# Mutating a nanobody against a HicB-like antitoxin

The starting design is a 119-residue nanobody that lays its CDR loops against the strands and a neighbouring helix of its target, a HicB-like antitoxin domain-containing protein. All structures here are modelled, and every verdict on binding is computed from them rather than measured.

Target sequence: MKLKYAVVFEQTPNNYGAYVPDVPGCISTGKTWDEMQAMIREALTFHIEAMLEDGDPLPEPKMSIEDAIAYHNEPIPEDVLESYAEYGGDGDNTPTISTTFQFVEIEVPAPQAVRAS

Starting nanobody: QVQLQESGGGLVQPGGSLRLSCAASGFTIEDDIMSWVRQAPGEGREWVSSIANSGRLRYYADSVKGRFTIARDNVKNTLYLLMDSLKSDDTAVYYCARNKNSILKAESWGQGTQVTVSS

Folding the sequences together gives this model.
């Protein structure tokens, strides 16, 4: 079956990062744009297949591109920023060069009937 | 070439706190997904937390959410795990891991640091 999720891609000075707002924990990095595309597809496919294997409900692909933009631009809560400053400080201020928002489509096996063993 | 060295483990009572550190060399942690993974005696490794290359994206396993904080210092090239409200179930060896291209696939591991939570 085919599933389509909004994905946020960030370019930093040294590489790319990507995450899927509708699928928490689905993140990846890549050295080039082509590698970034391949790596996030692999990570997303693995997450969805693992959830299917465990019998978990799949994350609904709810977000439009506009929703993903709003999600990405939400301010970080002040208590989280205070924690960053206390423990990470000025050493965790990697700049973002560009941000791209796209849908990524994956194909995963459809759920199968229970086998008689 | 790539080396990860964890420290900061110890013995602590339930409800206590610890800060783990992971000094990295041979690569820049800013560029990668960095993770903490733990292993209790006789069990498999359990993913605990990850931080992405931008630092805005931080993820936690449900078992530690709200109690643990992942942080990094890109100048010192050091990853941290701040652990609060520790429970006996948190007893494990904690490993720092480098995830070059996927949170689900570690390329490098440290030697681990022991955390023991006992009453």

Numbering runs sequentially along each chain, not by an antibody scheme. CDR1 meets target N14, N15, T94 and the I27–T29 strand. CDR2 contacts target E10, Y19, I27 and Y84, among others, while CDR3 reaches target I27, F46 and H47. The framework adds contacts with target Y87, G91 and D92.

## The loops around the target's strands

Round 1 tries N101F+I103M in CDR3, where N101 grazes target S28 and M39 and I103 rests on target I27. The pair is predicted to be tolerated, without a gain, and is not kept. F101 lies against target M39, A43 and F46, while M103 moves to target G25. New helix packing may offset the lost strand contact, but neither mutation is tested alone.

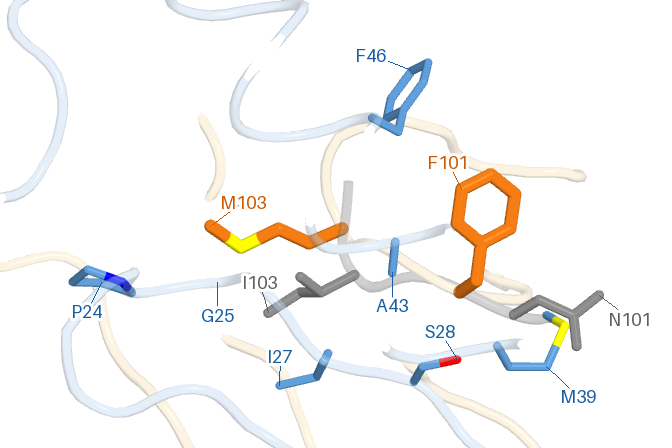
N101F+I103M near target G25, I27, M39, A43 and F46, with the old binder laid onto the new pose, old side chains gray, new ones orange and target residues blue. In every panel, a dashed line is a polar contact in that particular model; only those that persist from model to model count as bonds in the text.

Round 2 makes D31K in CDR1. D31 hydrogen-bonds to target N14 and, through its backbone, to target N15. Predicted affinity is about the same, so D31 stays. Lysine loses the first bond but keeps the backbone bond and still leans on target N14, suggesting that charge matters little here.

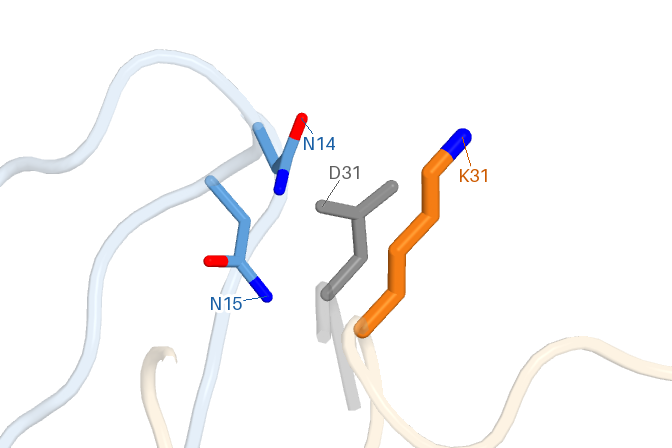
D31K beside target N14 and N15.

Round 3, Y59F, removes the hydroxyl from a CDR2 ring that sits against target I27. Predicted affinity is higher, and this becomes the running best. F59 touches both target Y19 and I27, and binder N53 gains contact with target G17. This largely nonpolar patch probably suits a ring with no polar group to accommodate.

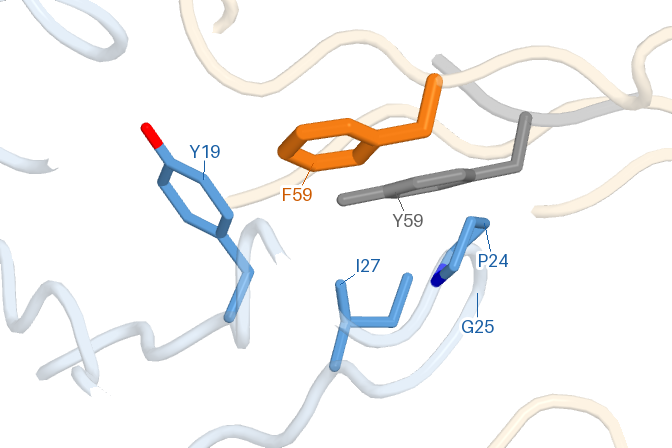
Y59F with target Y19, P24, G25 and I27.

Round 4 tests S102L in CDR3, where serine only brushes target I27, A43 and H47. The mutation is predicted to be tolerated but is not carried forward. Leucine finds no steady partner, which may be why its bulk adds nothing, although binder N101 picks up contacts with target S28 and A43.

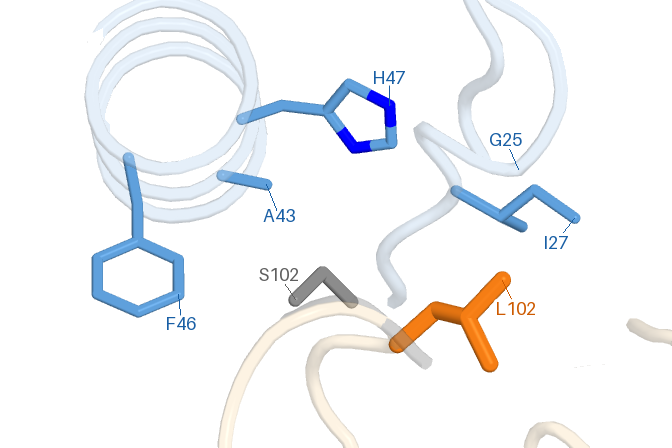
S102L near target I27, A43, F46 and H47.

## CDR2 between target E10 and Y84

In round 5, S54H replaces a serine that hydrogen-bonds to target E10. The change is predicted to be damaging, and S54 stays. Histidine lies against target T12, N14 and T94 instead, and framework R72 loses its packing against target D92. The ring seems too large to take over serine's bond.

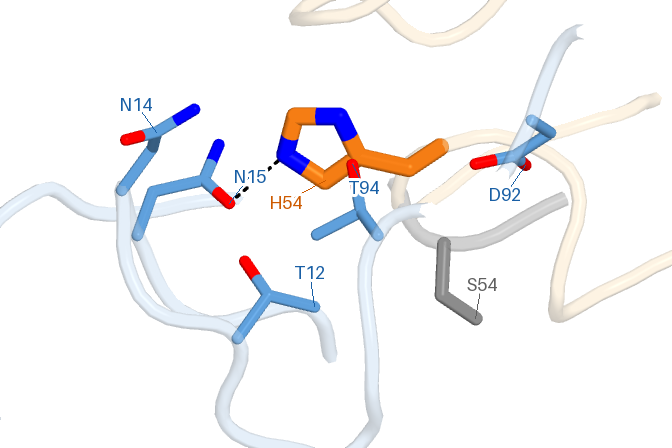
S54H near target T12, N14, D92 and T94, with the old binder laid onto the new pose.

Round 6 is N53G, removing a side chain that hydrogen-bonds to target N15 and touches target G17. Predicted affinity hardly moves, and the running best stands. Glycine only skims target E10, T12 and T94, so the asparagine's contacts appear dispensable.

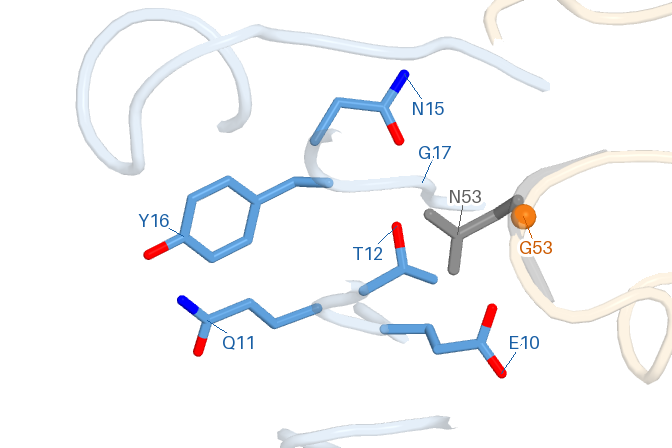
N53G with target E10, T12, N15 and G17.

Round 7 combines G55Y+R58W. G55 is in marginal contact with target D92, while R58 forms a salt bridge with that residue and both packs against and hydrogen-bonds to target Y84. Predicted affinity is lower, and both mutations are dropped. Y55 bonds to the backbone of target E10 and G17, and W58 lies against target I76, V80 and Y84. Binder N53 and S54 lose their hydrogen bonds. Crowding by the tyrosine or loss of the arginine could each be responsible.

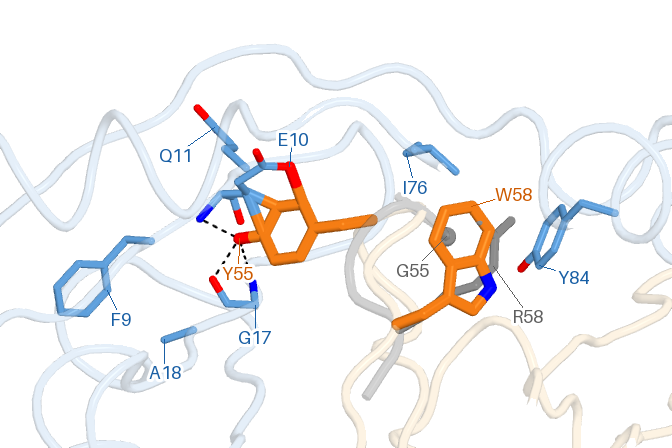
G55Y+R58W among target E10, G17, I76 and Y84.

Round 8 makes G55E at the same glycine, on the fringe of target D92. This is predicted to be advantageous and joins the running best. Glutamate merely grazes target N93, so its own contacts do not explain the gain. Binder R56 now hydrogen-bonds to the backbone of target E74, hinting that the loop settles differently.

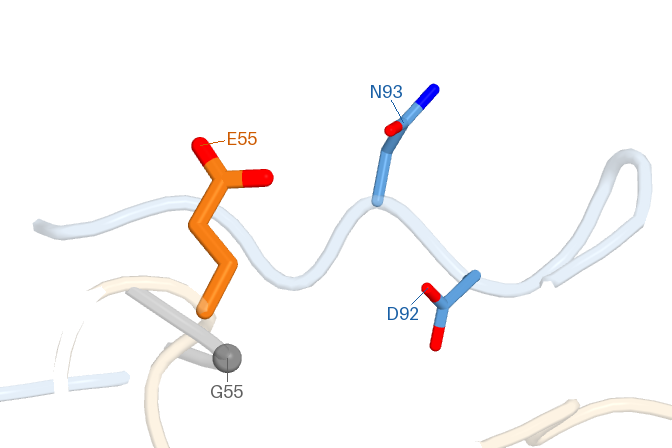
G55E beside target D92 and N93.

Round 9 tries S54I, putting a branched, nonpolar side chain in place of the serine bonded to target E10. Predicted affinity is far lower, and the mutation is discarded. Isoleucine presses on target E10 and G17, and binder L57 loses contact with that glycine. Covering a carboxylate without offering it a hydrogen bond is the likely cost, despite a new salt bridge between binder K105 and target E42.

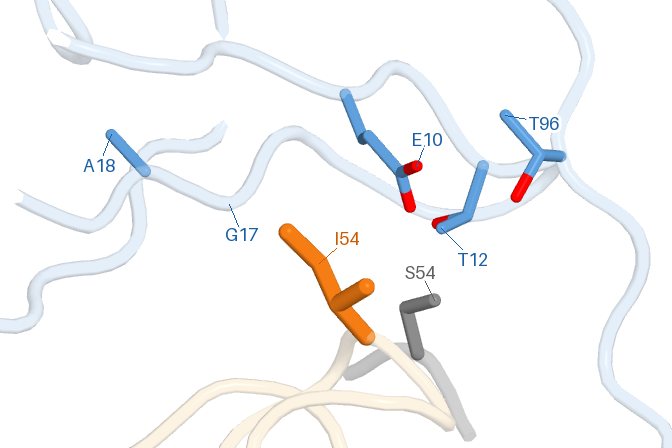
S54I with target E10, T12, G17 and T96.

In round 10, N53T replaces the asparagine that touches and hydrogen-bonds to target N15. It is predicted to be tolerated, leaving the running best as it is. Threonine sits against target G17 and T29, while binder D31 lets go of target N14. Again, position 53 seems not to need its amide.

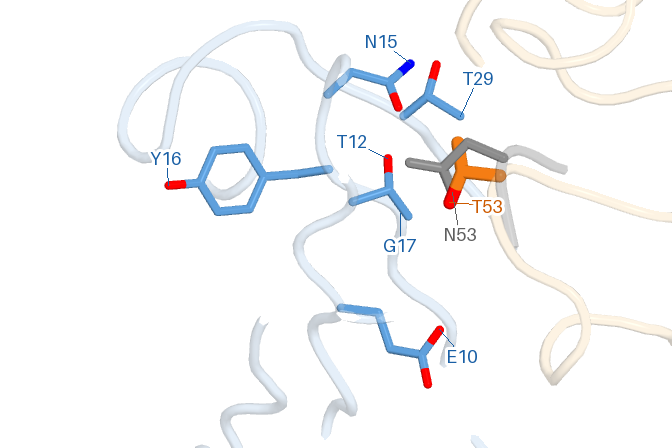
N53T near target N15, G17 and T29.

Round 11 tests R58N, shortening an arginine that lies along target Y84. Predicted affinity is lower, so R58 stays. Asparagine does hydrogen-bond to target Y84, but that apparently cannot replace arginine's long packing surface or its positive charge near target D92.

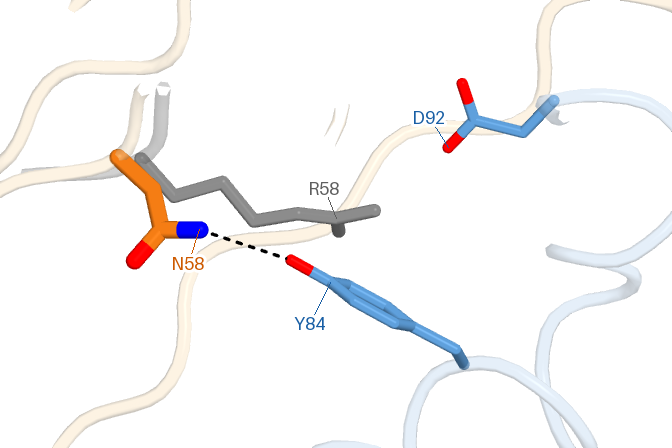
R58N with target Y84 and D92.

## The target's strands and adjoining helix

Round 12 pairs N53G+S102I. N53 is bonded to target N15, and S102 only just reaches target I27. The pair is predicted to be advantageous and becomes the running best. G53 makes only faint contacts, while I102 nestles against target A43 and F46. Binder S54 adds a hydrogen bond to target T96 and another from its backbone to target E10. Framework W47 meets target P24, and binder L104 leaves target F46.

Isoleucine may supply helix packing that leucine did not, while glycine may give S54 room to settle. N53G alone was neutral on an earlier design, and S102I is not tested alone, so the credit belongs to the pair.

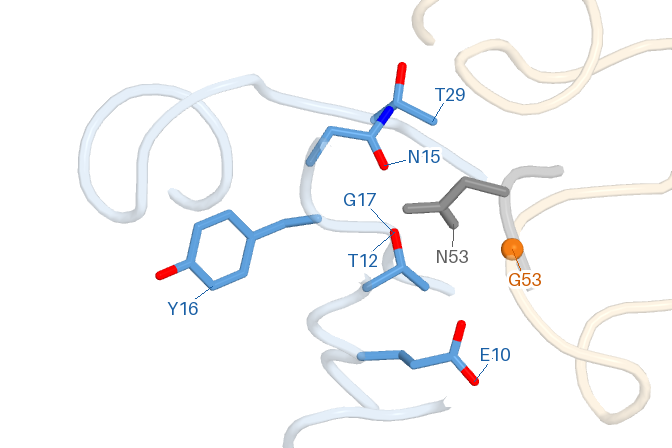
N53G with target E10, T12, N15, G17 and T29.

Round 13, F59Y, restores the hydroxyl to the ring lying on target Y19 and I27. Predicted affinity is far lower, and F59 is retained. Tyrosine touches the same two residues, but the pose shifts: binder D31 loses target N14, and S54 loses its backbone bond to target E10. Accommodating the hydroxyl plausibly displaces the binder, at a cost that new CDR3 contacts do not repay.

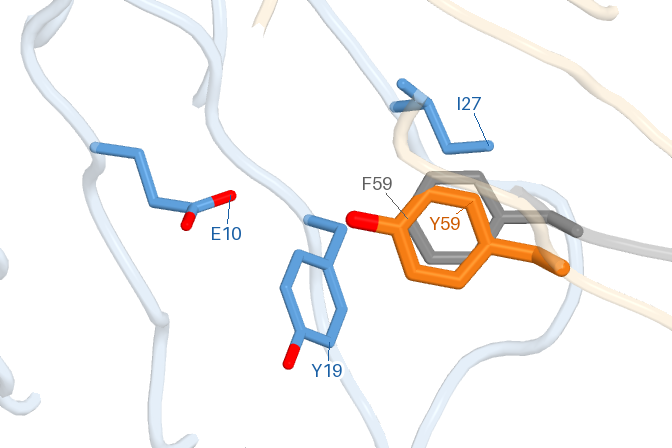
F59Y beside target E10, Y19 and I27.

Round 14 repeats S54H, now at a serine bonded to both target E10 and T96. It is predicted to be severely damaging and is not kept. Histidine rests against target E10 with none of those bonds, and binder E55 and R56 lose contact with target Y84 and N73, respectively. The site appears to need both serine's small size and its hydroxyl.

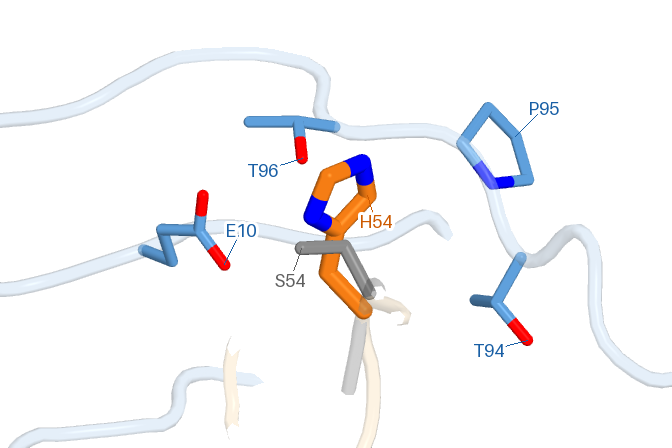
S54H with target E10, T94, P95 and T96.

Round 15 makes D32T in CDR1, where aspartate lightly touches target T29. Predicted affinity is essentially unchanged, and D32 stays. Threonine's contact is equally faint, as would suit a peripheral position, although framework R72 loses its packing against target D92.

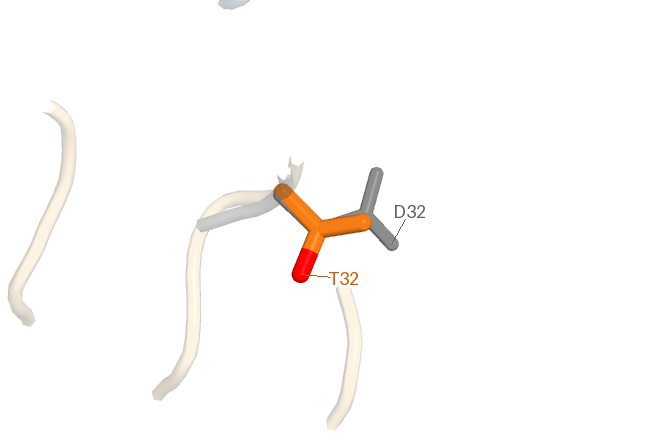
D32T, with no target residue close enough to be drawn.

Round 16 tries F59I, replacing the ring on target Y19 and I27 with a smaller aliphatic group. The mutation is predicted to be damaging, so F59 remains. Isoleucine reaches both residues, but binder E55 loses target I76 and Y84, and binder R56 loses target N73. Being nonpolar seems insufficient, and the ring's shape may help seat the rest of CDR2.

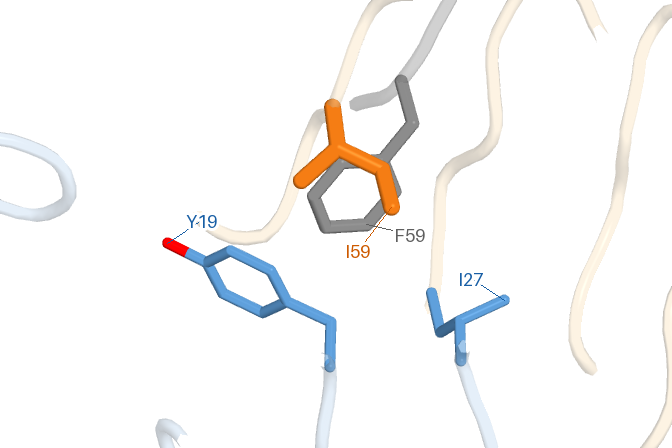
F59I against target Y19 and I27.

## The whole interface

The best design overall comes from round 12 and carries N53G+G55E+Y59F+S102I. Its predicted affinity is far higher than that of the start, and its interface is modelled with confidence.

Final nanobody: QVQLQESGGGLVQPGGSLRLSCAASGFTIEDDIMSWVRQAPGEGREWVSSIAGSERLRFYADSVKGRFTIARDNVKNTLYLLMDSLKSDDTAVYYCARNKNIILKAESWGQGTQVTVSS

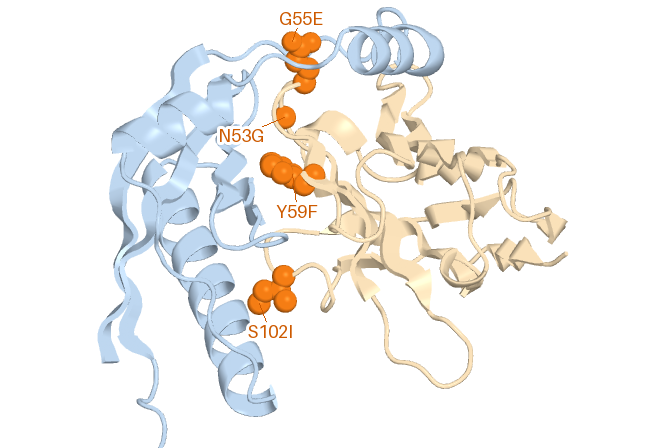
The final complex, with the target pale blue, the binder pale orange and the side chains that differ from the start as orange spheres.

The predictions favor a binder anchored through CDR2, with a small hydrogen-bonding serine at 54 facing target E10 and T96, phenylalanine at 59 on target Y19 and I27, and arginine at 58 spanning target Y84 and D92. They prefer glutamate to glycine at 55, where it ends up against target I76 and Y84. They also favor glycine at 53 together with isoleucine at 102, the latter covering target A43 and F46. Binder positions 31 and 32 accept the substitutions tried without benefit.

The changes to avoid, on these predictions, are bulky residues at 54, tyrosine or isoleucine at 59, asparagine at 58, and large aromatics at 55 and 58 together. Fresh contacts elsewhere do not appear to make up for disturbing the way CDR2 sits on this target.